# Editing a nanobody against a CENP-V/GFA domain-containing protein

The surface that the nanobody covers on this CENP-V/GFA domain-containing protein consists mostly of β-strands, together with neighbouring loops and a few helical residues. All structures and outcomes here are computed, so every statement about binding is a prediction and not a measurement.

Target sequence: MATAHYHGSCQCGSVSFEVDADLDHTVICNCSRCKRLGSTLAFAPREKFTLLSGEDKLSEYLFNKHKIHHFFCSTCGIESFAYADGPDGTPMVAVNANCLDGVDPRALKSQAFDGAAA

Starting nanobody: QVQLVESGGGPVEAGGSLRLSCAASGRSLSNYLLAWFRQAPGKEREFLSVLYWSSGTTSIADSVKGRFTMSRDPAKITVYLQMNGLKPEDTAVYYCAAMIWVPGYISYRPSNYRDWGQGTQVTVSS

Co-folded model of the target and the binder:
Amino acid sequence: MATAHYHGSCQCGSVSFEVDADLDHTVICNCSRCKRLGSTLAFAPREKFTLLSGEDKLSEYLFNKHKIHHFFCSTCGIESFAYADGPDGTPMVAVNANCLDGVDPRALKSQAFDGAAA
Amino acid sequence: QVQLVESGGGPVEAGGSLRLSCAASGRSLSNYLLAWFRQAPGKEREFLSVLYWSSGTTSIADSVKGRFTMSRDPAKITVYLQMNGLKPEDTAVYYCAAMIWVPGYISYRPSNYRDWGQGTQVTVSS
């Protein structure tokens, strides 16, 4: 499946965004934060991501030696995306596919990643 | 799922060179890491090198630095392992492996790689 354009949001709608992402490349991680979130992650370059609303509603949590910037809605608590740098320094976004409109996360072919063993 | 097929193994004399190839197919490699591992009989798989497909950026294990080099050909969707100055202790089955990049990845752990090739045998005679 090729890269497609998606709209996404937190649960209450205050934080909204668009992203071009390839949902054939989704990840489920068992690290301490991801296991609690239950998130299904899709990765894209930051240039393919646009925050449409709710910048003033975002709370930030820094994780993994402060390399991963997790953003969650201060109203409903949902983390719809995070920022990190890729291996070559490219700014990247991880979007929570559970937050994308028209996407059934149970239909995705997600790769399990063992982040807890690190 | 990424399909990986290694080739280029075989017998070689000590001090010689070989270039291994790993042809990839089945999906886009955007945001993928591709790696070479090897496994000698009775030993665990040993990390050799990793390449980030989107940029071609590579890293190589200290044990083979200066002798082994990893590269890619984007047109052929293929990664290579150039092995120079081969020694009998380099005798092993060499594997190509793939994983999706994630923040905090650990490239030297075989368990992080979902897709593996069948392997190609390299035998270095003294």

Residues are numbered sequentially along each chain, without an antibody numbering scheme, and CDR1 to CDR3 are the nanobody's three binding loops. Each design is built from and compared with the best one so far, called the template. The first template is the starting nanobody, which has no reliable modelled position on the target.

## 1. Positions 27, 52, 55 and 103

The first design changes arginine 27 to lysine in CDR1, tyrosine 52 to glutamate and serine 55 to glycine in CDR2, and proline 103 to asparagine in CDR3. It scores below the template and is dropped. Neither nanobody settles into a dependable placement, so contacts cannot explain the difference.

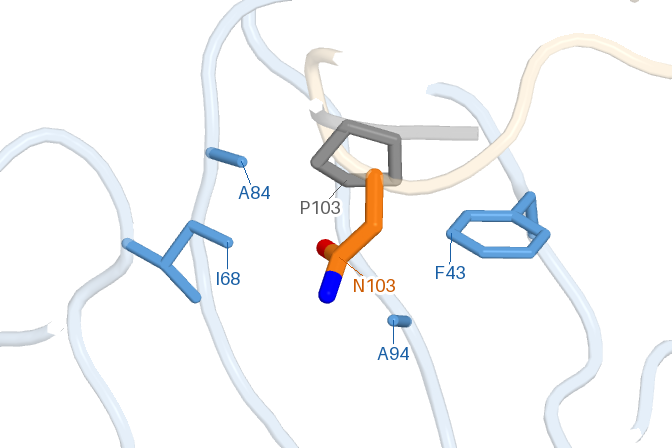
Proline 103 to asparagine, with the old side chain in gray, the new one in orange and the target's Phe43, Ile68, Ala84 and Ala94 in blue. In every panel, a dashed line is a polar contact in that particular model; some don't hold up in repeat predictions, and the text doesn't count them.

## 2. Position 30

With serine 30 to phenylalanine in CDR1, the modelled interface improves, and this design becomes the template. The nanobody now takes a defined position, with the new ring against the target's Ala44 and Pro45. A large nonpolar side chain probably provides an anchor on this patch that a small, polar serine cannot.

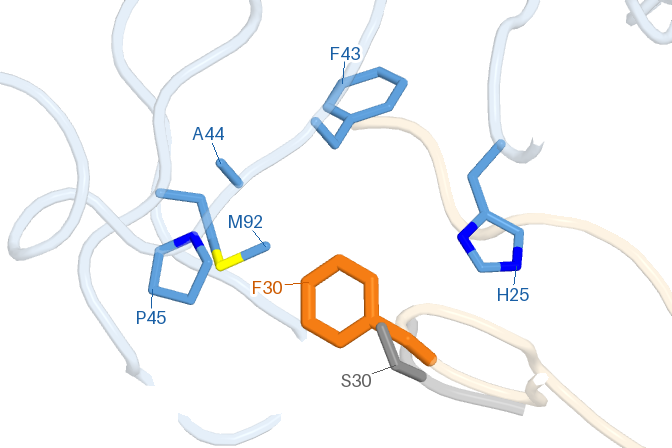
Serine 30 to phenylalanine, with target residues including Ala44, Pro45 and Met92.

## 3. Positions 103 and 105

Proline 103 to tyrosine and tyrosine 105 to methionine, both in CDR3, give a better predicted binder, and both are carried forward. Tyr103 keeps the proline's contacts with the target's Phe43, Ile68 and Ala84 and extends to Leu41 and Ala94, plausibly filling this hydrophobic patch more completely. Position 105 trades the target's Phe113 for Ala118, and the backbone of the binder's Gly104 gains a hydrogen bond to target Asn64. The two edits' shares cannot be separated here.

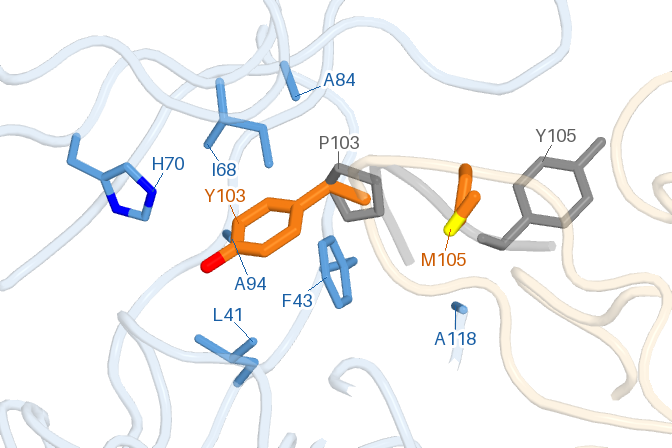
Proline 103 to tyrosine and tyrosine 105 to methionine, with target residues including Leu41, Phe43, Ile68 and Ala118.

## 4. Positions 100 and 103

Isoleucine 100 to threonine and tyrosine 103 to serine, both in CDR3, make the modelled interaction much weaker. Ile100 lies against the target's His25, Val27 and Gln111, whereas threonine only grazes His25 and Val27. Of the hydrophobic patch, Ser103 reaches Phe43 alone. Both edits put smaller, polar groups where nonpolar bulk sits, which likely explains the loss, and the template stands.

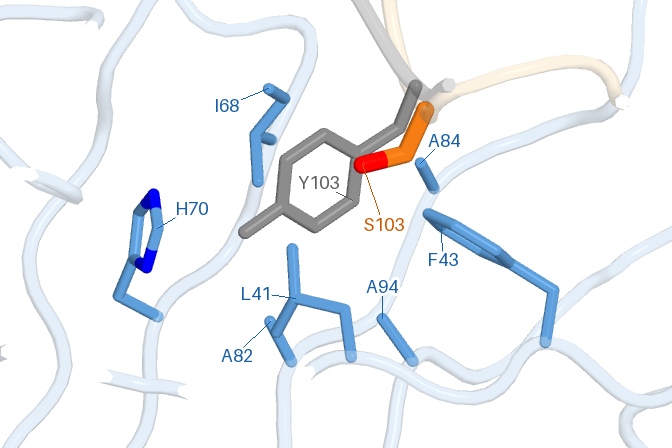
Tyrosine 103 to serine, with target residues including Leu41, Phe43, Ile68 and Ala94.

## 5. Positions 27 and 52

A design with arginine 27 to tyrosine and tyrosine 52 to phenylalanine is predicted to bind worse and is set aside. Position 27 loses its hydrogen bond to the backbone of the target's Asp24. Phe52, lacking the hydroxyl, stays against the target's Pro87 but no longer meets Asp88. The bond from binder Gly104 to target Asn64 also disappears, and any of these losses could contribute.

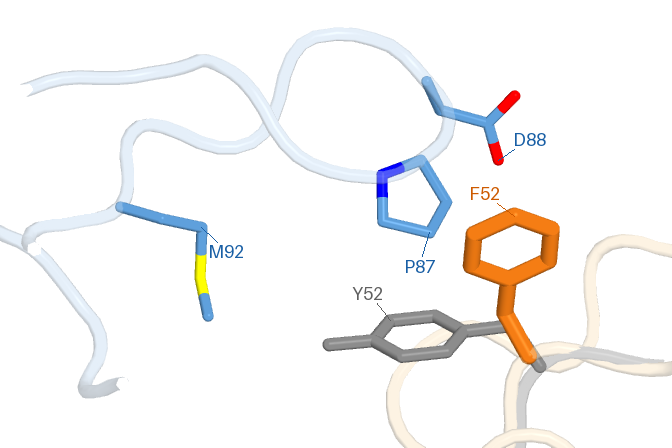
Tyrosine 52 to phenylalanine, with the target's Pro87, Asp88 and Met92.

## 6. Positions 28 and 105

The modelled interaction gets stronger with serine 28 to glutamate in CDR1 and methionine 105 to tyrosine, making this design the template. Glu28, like the serine, only skims the target's His25. The restored Tyr105 spreads over the target's Phe113, Gly115 and Ala118, where methionine reaches only Ala118, and binder Ile106 gains contact with target Pro87. The broad ring is a plausible source of the gain, although it is not tested alone.

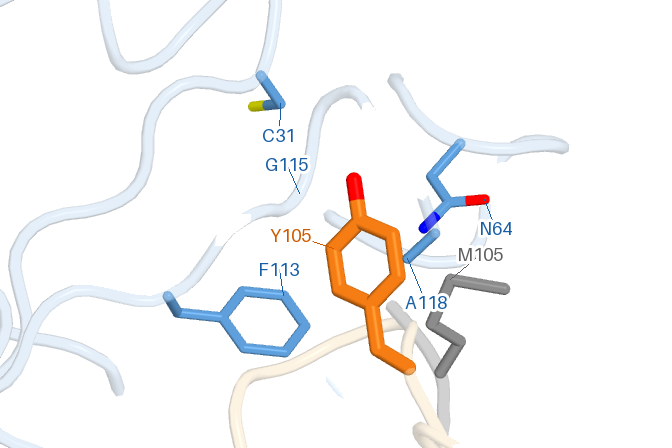
Methionine 105 to tyrosine, with target residues including Phe113, Gly115 and Ala118.

## 7. Positions 57 and 105

Threonine 57 to phenylalanine in CDR2, combined with tyrosine 105 to methionine, scores about level with the template, which is retained. Phe57 rests against the target's Pro87, which threonine only brushes, while Met105 gives up the target's Phe113 and Gly115. A gain may offset a loss, or neither edit may matter much.

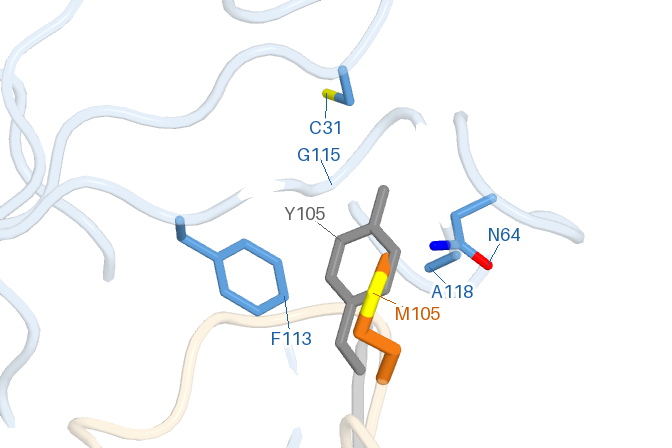
Tyrosine 105 to methionine, with target residues including Phe113, Gly115 and Ala118.

## 8. Position 109

Arginine 109 to lysine in CDR3 leaves predicted binding essentially unchanged and is not adopted. Both side chains are long and positively charged, and both lie against the target's Ala117. The binder's Phe30 slips away from target Met92 at no evident cost.

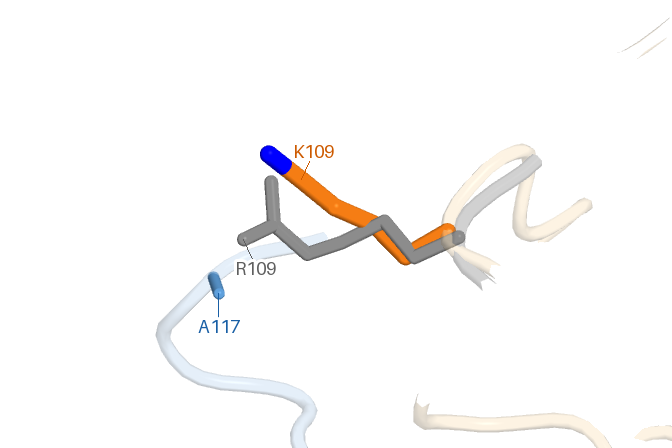
Arginine 109 to lysine, with the target's Ala117.

## 9. Position 28

Changing glutamate 28 to asparagine makes little difference to the modelled interface, so the glutamate stays. Either residue has only a glancing contact with the target's His25, and asparagine also brushes Met1. A negative charge seems unnecessary here. A new hydrogen bond from binder Arg114 to the backbone of target Ala112 brings no clear benefit.

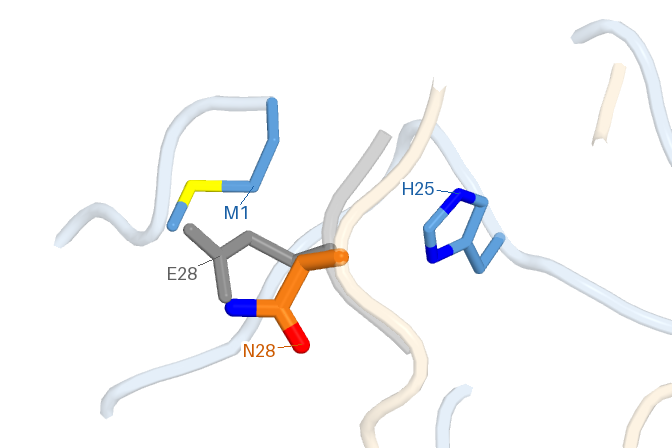
Glutamate 28 to asparagine, with the target's Met1 and His25.

## 10. Position 103

Tyrosine 103 to glycine produces a far poorer predicted binder, which is discarded. Without a side chain, this position loses the target's Leu41, Ala84 and Ala94 and scarcely reaches Phe43 and Ile68. The hydrogen bond to target Asn64 passes from binder Gly104 to Tyr105. This lone edit shows the importance of Tyr103, probably because its ring covers the hydrophobic patch, though glycine may also loosen the loop.

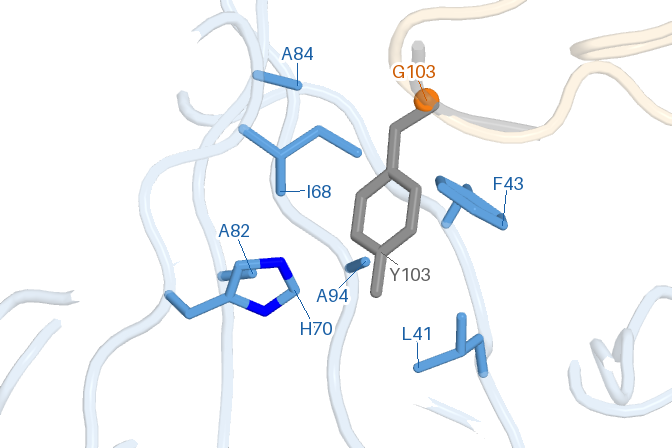
Tyrosine 103 to glycine, with target residues including Leu41, Phe43, Ile68, Ala84 and Ala94.

## 11. Positions 28, 30, 52 and 109

This design combines glutamate 28 to aspartate, phenylalanine 30 to leucine, tyrosine 52 to asparagine and arginine 109 to lysine. The modelled interface deteriorates sharply, and none of the edits is kept. Leu30 holds the target's Pro45 but loses Ala44 and Met92, and Asp28 has no stable contact. Asn52 loses the target's Asp88, as does the hydrogen bond from binder Ser55. Lys109 forms a salt bridge with target Asp114, which does not rescue the design. The smaller side chains at 30 and 52 are the likeliest causes.

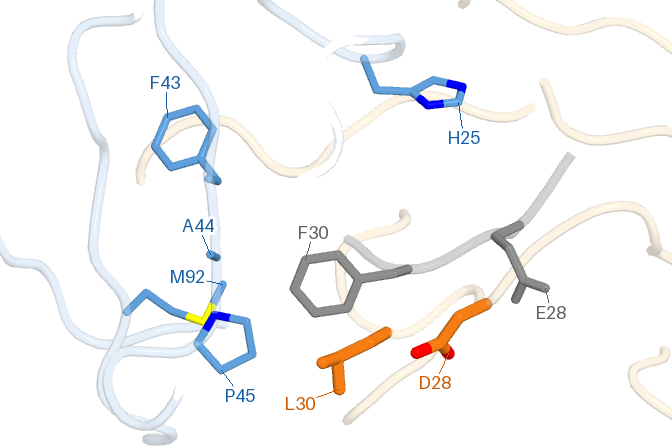
Phenylalanine 30 to leucine and glutamate 28 to aspartate, with target residues including His25, Ala44, Pro45 and Met92.

## 12. Positions 105 and 114

With tyrosine 105 to phenylalanine and arginine 114 to valine in CDR3, the design is predicted to bind about as well as the template, which remains in place. Phe105 covers the same target residues, Phe113, Gly115 and Ala118, and Val114 still meets target Gln111. Neither the hydroxyl at 105 nor the charge at 114 appears essential.

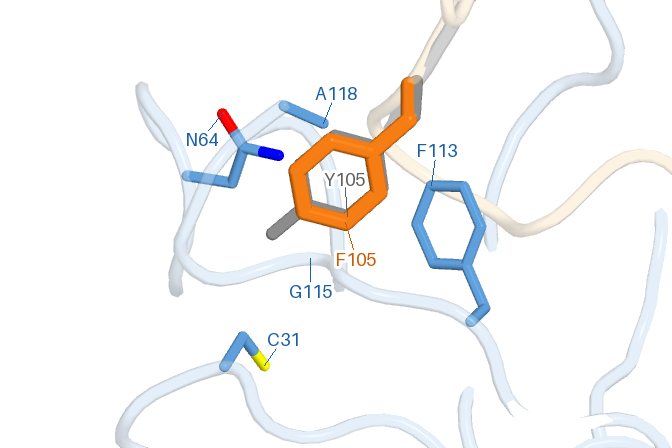
Tyrosine 105 to phenylalanine, with target residues including Phe113, Gly115 and Ala118.

## 13. Position 52

Tyrosine 52 to methionine scores far below the template and is rejected. Methionine keeps the target's Pro87 but not Asp88. Elsewhere, binder Ser55 loses its hydrogen bond to Asp88, and in CDR1 Arg27 and Phe30 lose the target's Asp24 and Ala44, respectively. Phenylalanine and asparagine at 52 also miss Asp88, which suggests that the full tyrosine, ring and hydroxyl together, is needed to span this target loop.

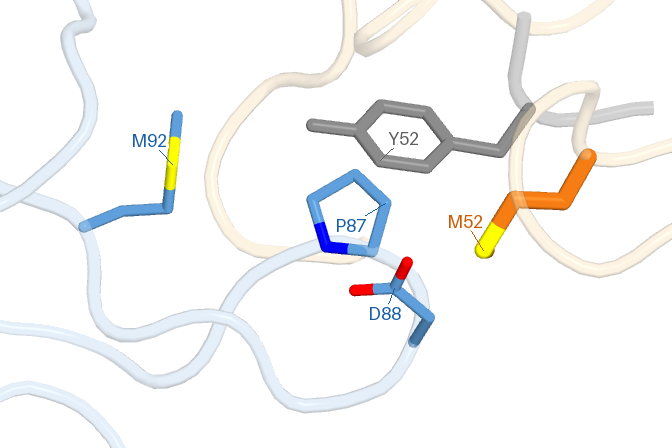
Tyrosine 52 to methionine, with the target's Pro87, Asp88 and Met92.

## 14. Position 112

After asparagine 112 to serine in CDR3, the modelled interaction gets weaker, so the asparagine is retained. Asn112 lies against the target's Phe113 and Asp114 and hydrogen bonds to the Asp114 backbone. Serine appears too short to make this bond and only grazes the target's Phe113 and Ala118. The binder's Arg27 and Phe30 also lose contacts, suggesting a wider shift in the fit.

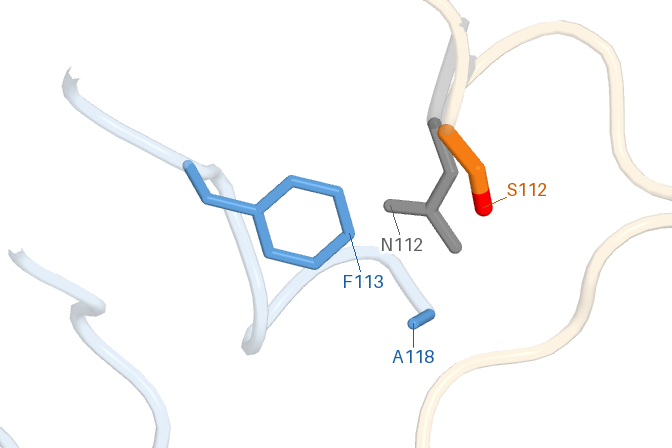
Asparagine 112 to serine, with the old binder laid onto the new pose beside the target's Phe113 and Ala118.

## 15. Positions 109 and 115

Arginine 109 to lysine and aspartate 115 to threonine, both in CDR3, have no clear effect on predicted binding, and the template is unchanged. Lys109 keeps the contact with target Ala117, and neither residue at 115 engages the target consistently. Binder Arg27 exchanges its hydrogen bond to the backbone of target Asp24 for a salt bridge with the same residue.

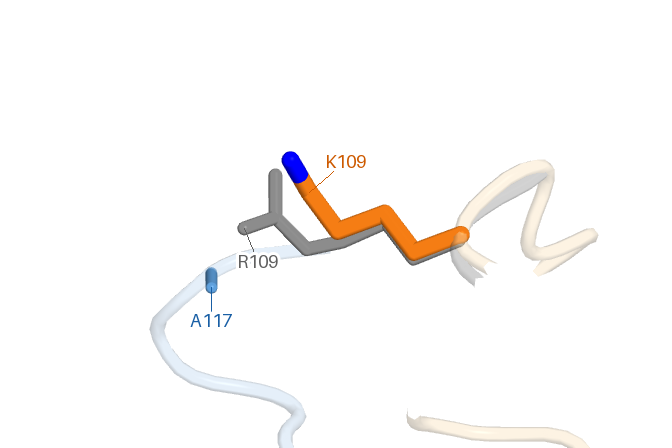
Arginine 109 to lysine, with the target's Ala117.

## 16. Position 27

The modelled interface holds steady with arginine 27 to proline, and the edit is not taken up. Proline remains against the target's His25 but gives up the arginine's hydrogen bonds to His25 and the Asp24 backbone. Those bonds evidently add little, perhaps because water competes well for such polar groups.

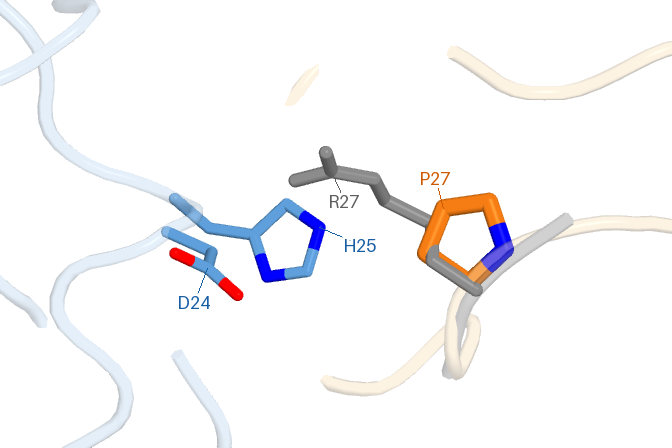
Arginine 27 to proline, with the target's Asp24 and His25.

## 17. Positions 27, 32, 54 and 109

Arginine 27 to aspartate, tyrosine 32 to arginine in CDR1, serine 54 to glutamine in CDR2 and arginine 109 to lysine together score above the template, and all are kept. Asp27 hydrogen bonds to the target's His25 but loses Asp24. Arg32 meets His25 more lightly than tyrosine does, Gln54 has no lasting contact, and Lys109 stays on target Ala117.

The edited sites do not explain the gain. It may come from closer seating of CDR3, since Val102 now meets the target's Phe43 and Tyr103 extends to Cys34 and Ala82. No single edit can be credited.

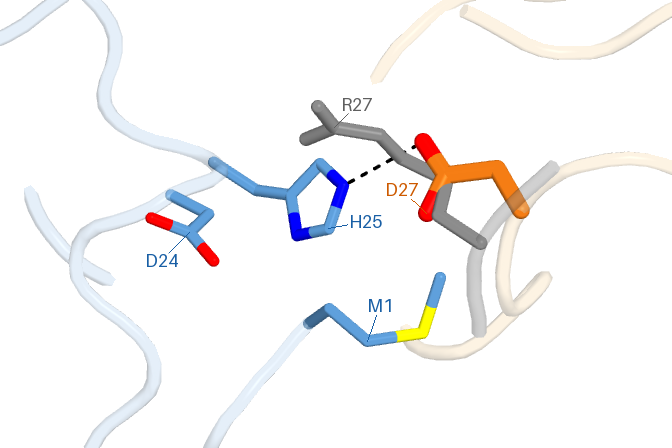
Arginine 27 to aspartate, with the target's Met1, Asp24 and His25.

## The best design

Design 17 is the best overall. It is predicted to bind far better than the starting nanobody, and its interface is modelled with confidence.

Final nanobody: QVQLVESGGGPVEAGGSLRLSCAASGDELFNRLLAWFRQAPGKEREFLSVLYWQSGTTSIADSVKGRFTMSRDPAKITVYLQMNGLKPEDTAVYYCAAMIWVYGYISYKPSNYRDWGQGTQVTVSS

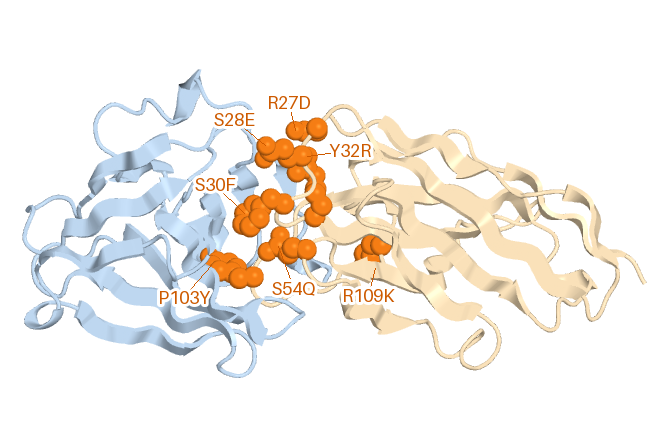
The whole final complex, with the target in pale blue, the binder in pale orange and the side chains that differ from the start as orange spheres.

## What the target wants from a binder

The predictions favor aromatic side chains at three binder positions. Tyr103 covers the target's hydrophobic patch around Leu41, Phe43, Ile68, Ala84 and Ala94, Phe30 rests on Ala44 and Pro45, and Tyr52 spans Pro87 and Asp88. The binder's Ile100, Trp101 and Val102 extend the nonpolar core over the target's Val27, Phe43 and Met92, though none is tested alone. At binder position 105, tyrosine and phenylalanine both cover target Phe113, but the evidence that a ring is required is weaker.

Among polar contacts, the models favor an asparagine at binder position 112 to reach the backbone of target Asp114. The better-scoring final interface also retains hydrogen bonds from binder Ser55 to target Asp88 and from the binder's Gly104 backbone to target Asn64.

Binder positions 27, 28, 109, 114 and 115 tolerate at least some substitutions, and Glu28 persists despite lying near the like charge of target Asp22. The predictions argue against shrinking the side chain at 103, replacing Tyr52, shortening Asn112 or, less certainly, removing bulk at 30 and 100. An added salt bridge or hydrogen bond is not expected to make up for those losses.